Researcher: The target is a bacterial HMA domain-containing protein: MSQIQVVNIKCGGCEKNITESLVKSGLQDVRIDVSTQTVSFEGSVETAEKILTKMGYPKAGTPEAKKLSKKAKSFVSCAIGRIK

The starting minibinder is: SMEYVKRRIINLLRRMGRYLDENPDIDSDLMKYIVKRLGMISDMAGAASTERDYRRILNELIRVARRAGVDTRPQ

In silico complex, binder last:
């Protein structure tokens, strides 16, 4: 079981969209804890981190975690998840 | 229909996502505007249940997209 702590996760719509995207890429047993901003899974950490960053959920402590563009992307991702 | 409006919203959100991916160095004031308005749109999406709710979301998203120069025409 691998874990990545990220930023910008807000809600159940975010969780749905993240889970779908990671499972589509081959990751298994995906779990998301919004209160700790933690994504847990079985599979490639590199693949998970790349997908999460593109969706607007970069790893905490990285330069991407400070970017407003990633915050905006997280809102796009969250809104899509809530409307789908 | 509600499904048509939802589809338009999702398509325009995806266009906005591509715009953000392709334009990391846009004006700081414009980026702050986009972040604020997309945050509001995300909140509205969580509360939406009627076609009128979704049309309100679409209208707000069109305003954001036009400010950014993103194509808002239906696909």
């Amino acid at each position: 079981m691998s874990q990545i702590q990220v930023v910008n996760i807000k809600c159940g719509g975010c969780e749905k969209n993240i889970t779908e995207s990671l499972v589509k890429s081959g990751l298994q047993d995906v779990r998301i804890d919004v209160s700790t901003q933690t994504v847990s899974f079985e599979g490639s950490v590199e693949t998970a981190e790349k997908i999460l960053t593109k969706m607007g959920y970069p790893k905490a402590g990285t330069p991407e975690a400070k970017k407003l563009s990633k915050k905006a992307k997280s809102f796009v991702s969250c809104a899509i998840g809530r409307i789908k | 229909s509600m499904e048509y409006v939802k589809r338009r919203i999702i398509n325009l959100l995806r266009r906005m996502g591509r715009y953000l991916d392709e334009n990391p160095d846009i004006d700081s004031d414009l980026m702050k505007y986009i972040v604020k308005r997309l945050g509001m749109i995300s909140d509205m999406a969580g509360a939406a249940s009627t076609e009128r709710d979704y049309r309100r979301i679409l209208n707000e998203l069109i305003r954001v997209a036009r400010r950014a120069g993103v194509d808002t025409r239906p696909q």

Modeller: All structures and outcomes here come from computation, not from experiment.

Researcher: What does Leu20Asp do in the binder's first helix?

Modeller: Predicted affinity falls. Leucine rests against the target's Ala72 and Lys73, whereas aspartate meets Ser69 instead, probably giving up useful nonpolar contact.

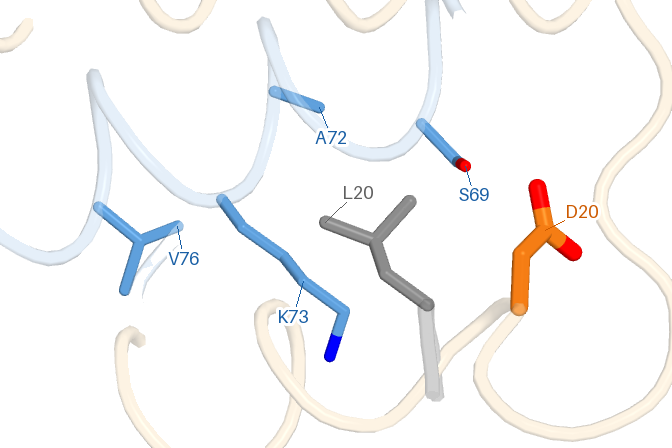
Leu20Asp, with the old side chain gray, the new one orange, and target Ser69, Ala72 and Lys73 blue. Only one of the repeated predictions is pictured each time, with dashes for its possible hydrogen bonds; some don't hold up in repeat predictions, and the text doesn't count them.

Researcher: What about Ile10Leu, Leu13Met and Asp21Val together, in the same helix?

Modeller: That design is far less likely to bind, by the model. Positions 10 and 13 keep their partners, but valine cannot form Asp21's salt bridges to target Lys54 and Lys73. That may matter, though no mutation is isolated.

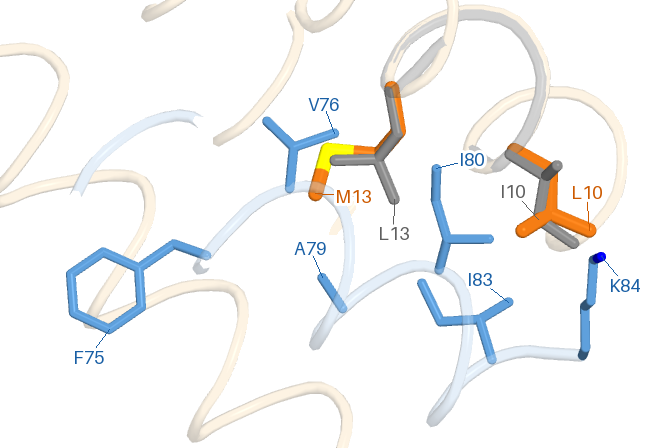
Leu13Met and Ile10Leu near target Val76, Ala79, Ile80 and Ile83, with the old binder overlaid on the new pose.

Researcher: And Leu13Lys alone?

Modeller: It is predicted to destabilize the complex severely. Leucine sits on the target's Val76, Ala79 and Ile80. The lysine variant has no reliable placement, so its contacts are unknown, but burying a charge in that hydrophobic patch is presumably costly.

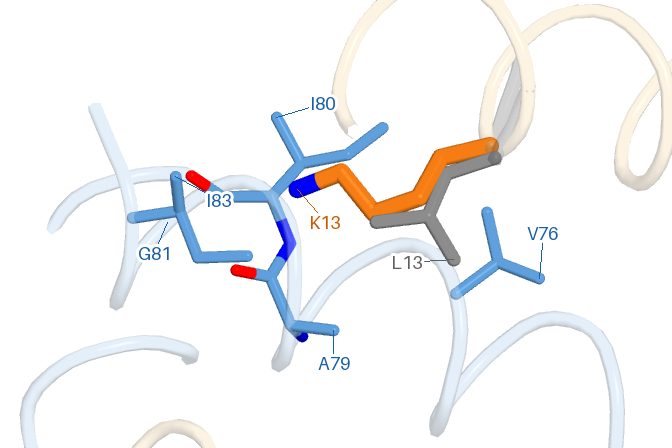
Leu13Lys overlaid on the earlier pose, beside target Val76, Ala79 and Ile80.

Researcher: How do Leu20Tyr and Asp21Trp fare with Asp43Trp in the second helix?

Modeller: They underperform badly in silico. Tyr20 loses leucine's hold on the target. Trp21 lies against target Ala72 and Lys73 and makes a backbone hydrogen bond to Ser69, but both salt bridges disappear. Position 43 still only grazes target Arg82, so the first two mutations are likelier causes.

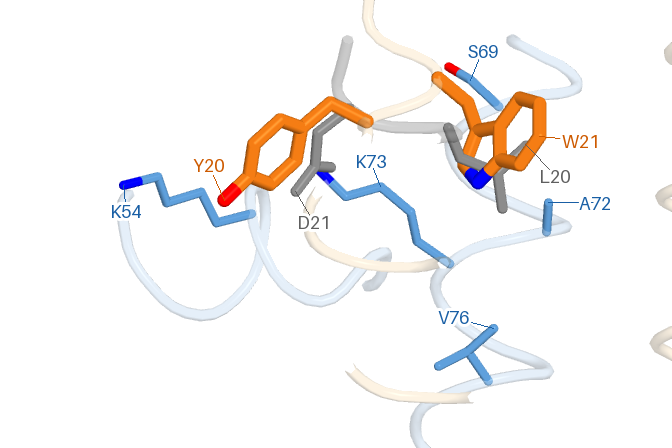
Asp21Trp and Leu20Tyr with target Lys54, Ser69, Ala72 and Lys73.

Researcher: What happens with Leu38Phe, in the second helix?

Modeller: It is predicted to be deleterious. The ring keeps leucine's contacts with target Ala72 and Phe75 and adds Val76, yet the binder's Asp21 loses its bridge to target Lys54. The extra bulk may disturb the fit elsewhere.

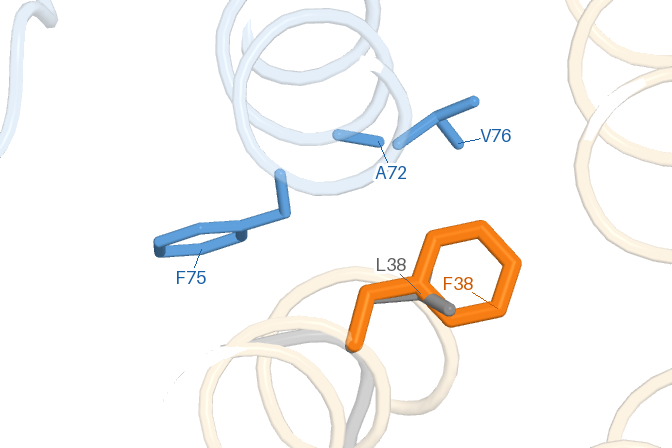
Leu38Phe with target Ala72, Phe75 and Val76.

Researcher: And Leu13His?

Modeller: Predicted affinity drops. Histidine reaches the same target residues, Val76, Ala79 and Ile80, but its polar ring probably suits them less well. The binder's Leu38 also loses touch with target Ala72.

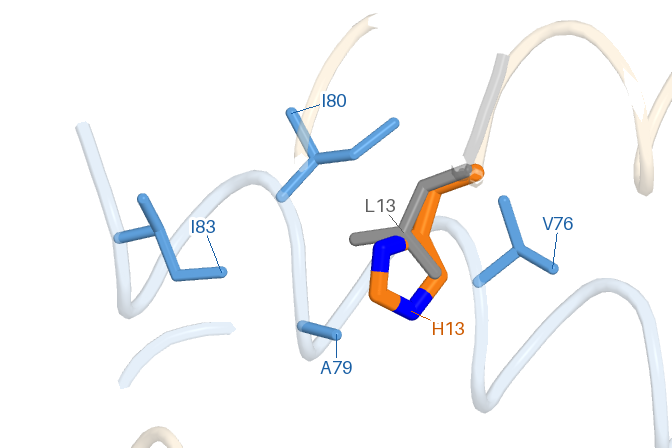
Leu13His with target Val76, Ala79 and Ile80.

Researcher: Suppose Leu20Gly is combined with Lys32Glu and Asp43Pro in the second helix?

Modeller: The model finds binding less likely. Glycine removes the packing on target Ala72 and Lys73, position 32 still just brushes target Leu68, and Pro43 has no lasting contact. Glycine and proline can also weaken helices, so several causes are plausible.

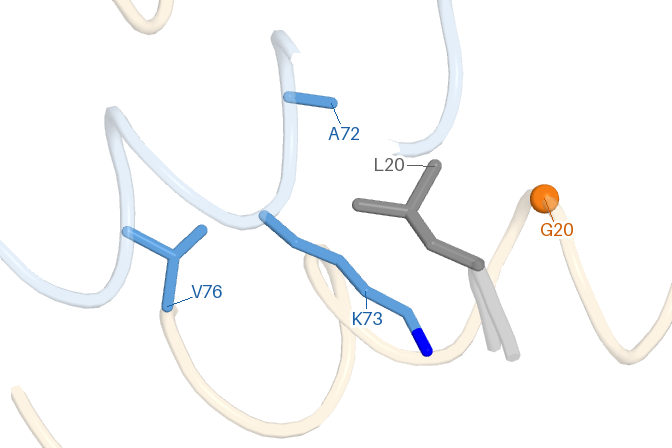
Leu20Gly with target Ala72, Lys73 and Val76.

Researcher: What does Leu38Lys do?

Modeller: Predicted affinity falls sharply. No trustworthy arrangement of the complex emerges, but leucine's partners, target Ala72 and Phe75, are nonpolar and would offer a charge little compensation for leaving water.

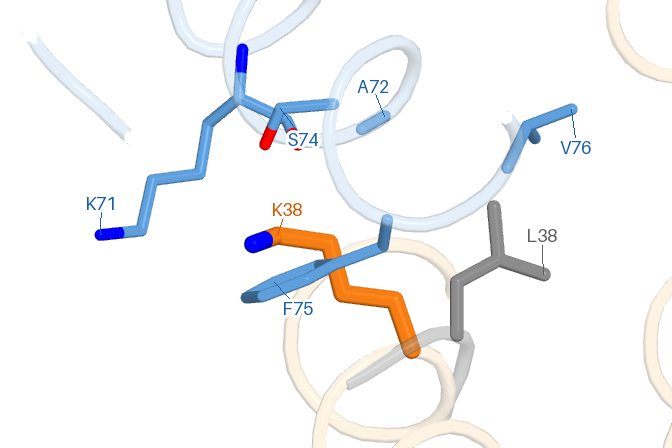
Leu38Lys overlaid on the earlier pose, near target Lys71, Ala72 and Phe75.

Researcher: How about Tyr54Leu, in the binder's third helix?

Modeller: It is predicted to be neutral and is not kept. Tyrosine leans on target Ile83 while leucine hardly reaches it, suggesting that this contact contributes little.

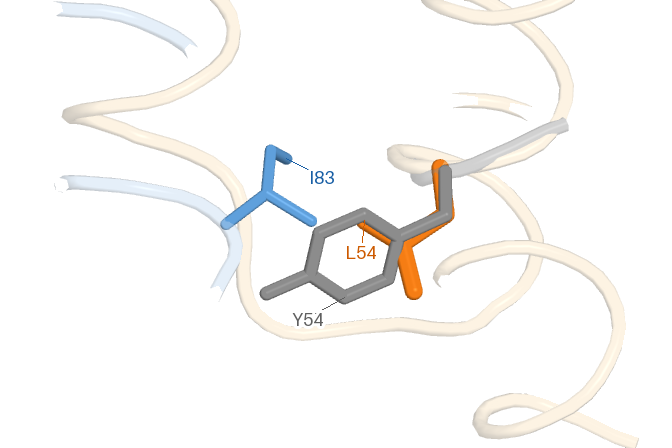
Tyr54Leu beside target Ile83.

Researcher: And Gly17Tyr, in the first helix?

Modeller: Predicted affinity stays about level. Glycine scarcely meets target Lys73 and Val76, whereas tyrosine covers both and hydrogen bonds to the backbone of target Lys54. The binder's Asp21 loses its bridge to that lysine, however, perhaps cancelling the gain.

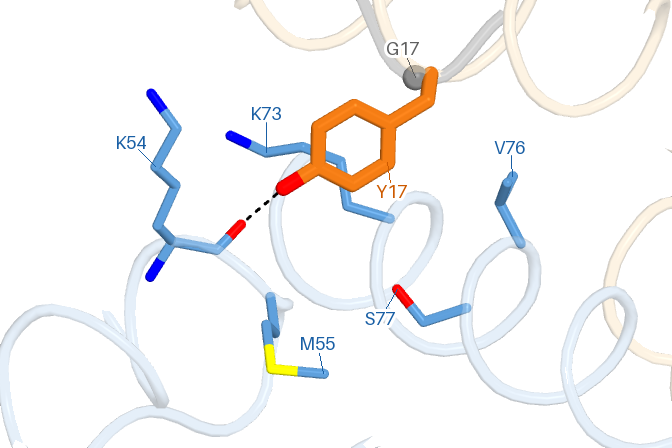
Gly17Tyr with target Lys54, Lys73 and Val76.

Researcher: What comes of Leu20Lys?

Modeller: It underperforms in silico. Packing against target Ala72 and Lys73 gives way to a glancing contact with Ser69. Neither charge replaces leucine, which points to a need for nonpolar packing here.

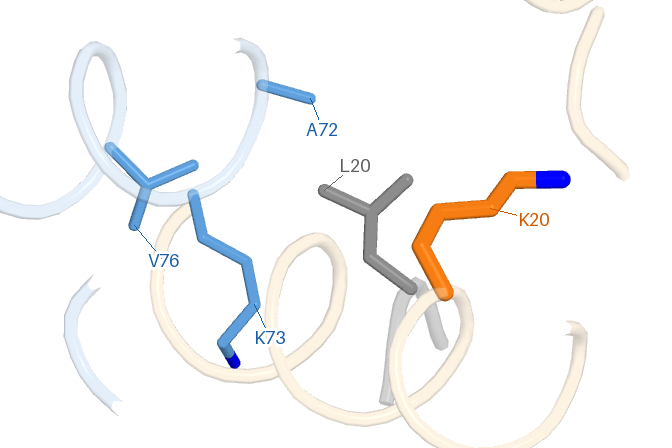
Leu20Lys with target Ala72, Lys73 and Val76.

Researcher: And Leu38Trp?

Modeller: It is predicted to destabilize the complex. Tryptophan adds target Val76 to Ala72 and Phe75, but the binder's Ser42 comes away from Phe75, and its Ile10 from target Lys84. The large ring may shift how the helices sit.

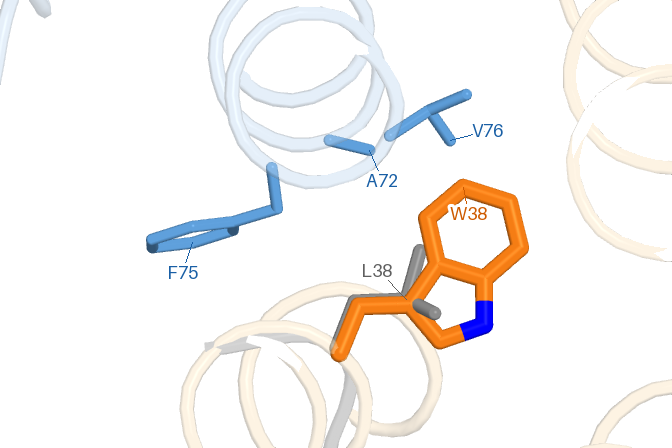
Leu38Trp with target Ala72, Phe75 and Val76.

Researcher: What about Leu38Tyr?

Modeller: Binding is less likely, by the model. Tyrosine also reaches target Val76, while the binder's Asp21 loses its bridge to target Lys54. All three aromatics gain locally and lose elsewhere, so leucine's size seems to fit better. The starting design remains the running best.

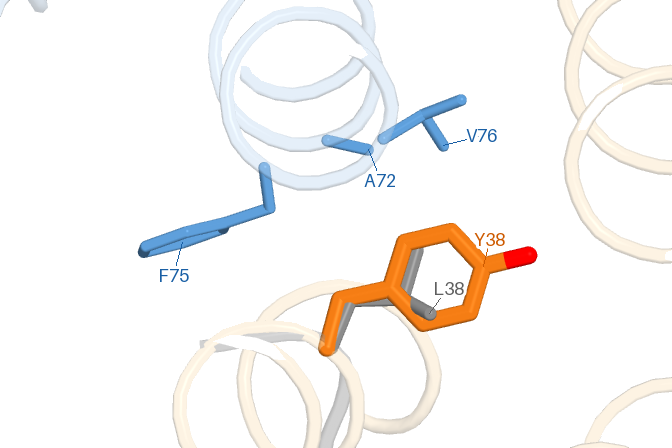
Leu38Tyr with target Ala72, Phe75 and Val76.

Researcher: What does Gly17Asp do?

Modeller: Predicted affinity rises, and this becomes the running best. Where glycine offered almost no contact, aspartate forms a salt bridge with target Lys73. The binder's Asp21 stops packing against that lysine but keeps its bridge, so added charge pairing is a plausible explanation.

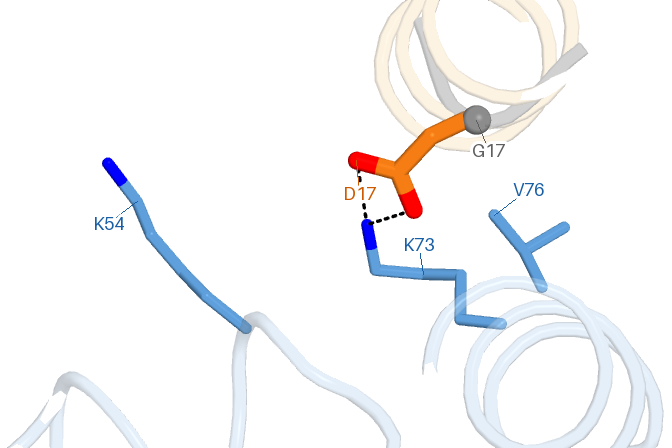
Gly17Asp with target Lys54, Lys73 and Val76.

Researcher: On that background, how does Arg14Gln in the first helix fare with Ile26Asp and Asp27Glu in the following loop?

Modeller: The design outperforms the running best in silico, and all three mutations are carried forward. Gln14 removes a positive charge near target Lys84. Neither loop position had a stable contact before, but now Glu27 rests on target Leu68 and Asp26 skims it. The binder's Asp25 and Asp43 gain salt bridges to target Lys67 and Lys10, respectively, and its Pro24 gains a backbone hydrogen bond to target Ser69. Reduced repulsion and a more engaged loop may both help, but the credit cannot be divided.

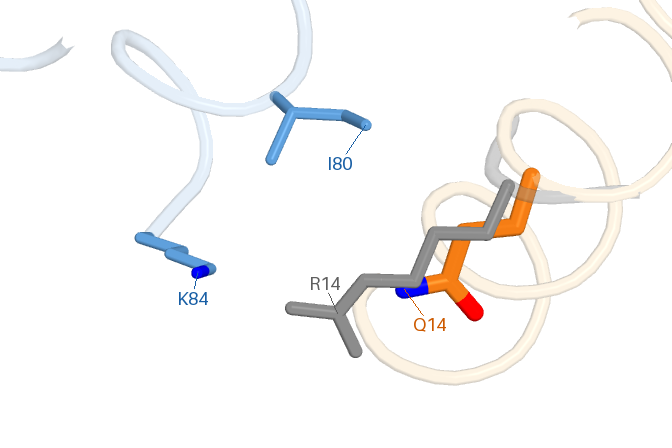
Arg14Gln with target Ile80 and Lys84.

Researcher: And Ser42Val, in the second helix?

Modeller: The predicted effect is neutral, so serine stays. Valine retains target Phe75 and adds packing against Lys10, Cys78, Ala79 and Arg82. It keeps the backbone hydrogen bond to Arg82 but loses the one from serine's hydroxyl, possibly an even trade.

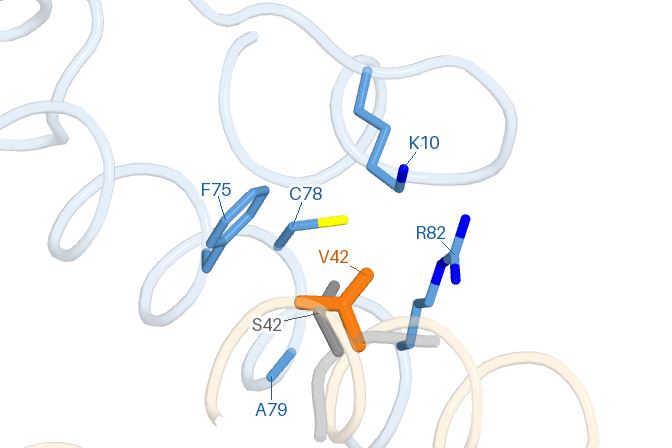
Ser42Val with target Lys10, Phe75, Cys78, Ala79 and Arg82.

Researcher: What happens with Pro24Glu, in the loop?

Modeller: It roughly ties in silico and is not adopted. Glutamate preserves the backbone bond to target Ser69 and adds a salt bridge to Lys67. That lysine already pairs with the binder's Asp25, so another partner may add little.

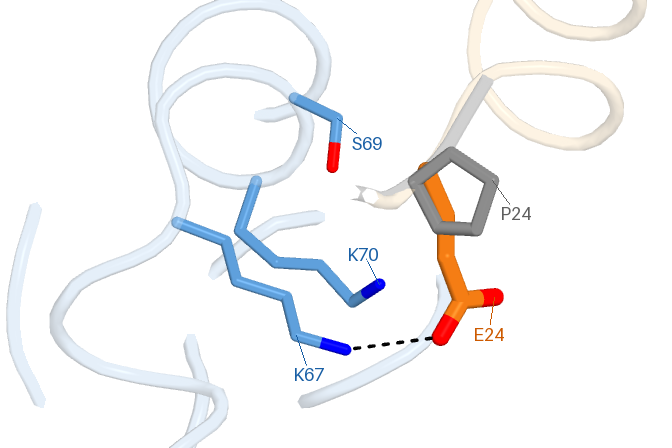
Pro24Glu with target Lys67, Ser69 and Lys70.

Researcher: What about the reversion Asp17Gly?

Modeller: Predicted affinity is essentially unchanged, although the salt bridge from position 17 to target Lys73 disappears. The contacts do not explain this. Aspartate stays, but its earlier benefit apparently depends on the surrounding sequence.

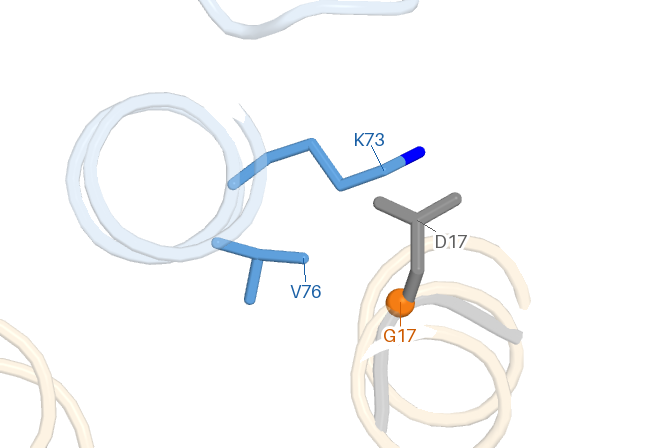
Asp17Gly with target Lys73 and Val76.

Researcher: And Asp17Gln with Met31Asn and Ala45Trp, the latter two in the second helix?

Modeller: Together they are predicted to be strongly deleterious. Gln17 trades the salt bridge for packing against target Ala72 and Lys73. Asn31 loses most of methionine's contact with target Leu68 and Ser69, while Trp45 puts far more bulk against target Ala79, Arg82 and Ile83. The binder shifts, and its Leu13 leaves target Val76 and Ala79. Crowding and lost packing are plausible causes, though neither is isolated.

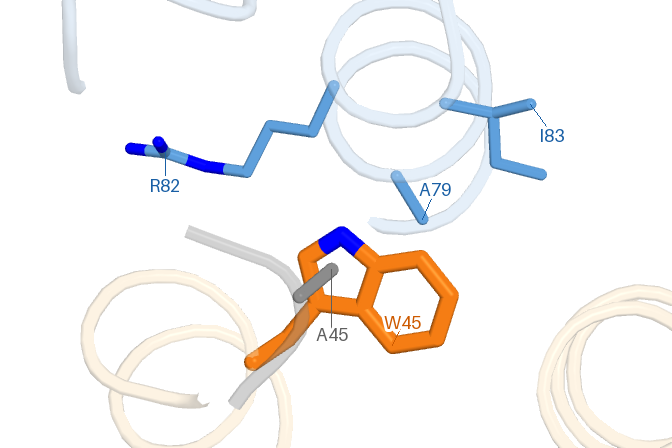
Ala45Trp with target Ala79, Arg82 and Ile83.

Researcher: Which design is best overall?

Modeller: The one carrying Arg14Gln, Gly17Asp, Ile26Asp and Asp27Glu. By the model, it is far more likely to bind than the start, and its interface is confidently predicted: SMEYVKRRIINLLQRMDRYLDENPDDESDLMKYIVKRLGMISDMAGAASTERDYRRILNELIRVARRAGVDTRPQ

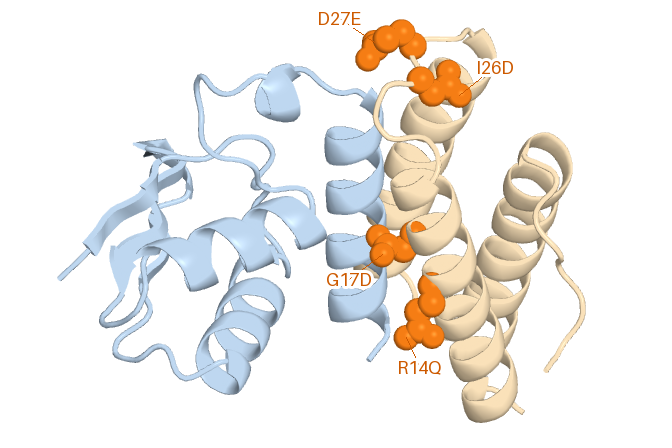
The whole final complex, with the target pale blue, the binder pale orange and side chains that differ from the start as orange spheres.

Researcher: What does this target want from a binder?

Modeller: The predictions favor a nonpolar face against the target's helical surface from Leu68 to Ile83. On the binder, leucines at 13, 20 and 38 have the clearest support, outperforming every replacement tried. Ile9, Ile10, Met31, Val35 and Ala45 extend that face, though none is tested alone.

Around it, the predictions favor acidic residues facing the target's lysines, as at binder positions 17, 21, 25 and 43, and probably no positive charge at 14. Not every salt bridge pays, however, and positions 17, 24, 42 and 54 each tolerate some change. The things to avoid are charge at any of the three leucines, histidine at 13 and aromatic bulk at 38. Evidence from combined mutations also argues, less firmly, against removing Asp21 or Met31, or enlarging Ala45.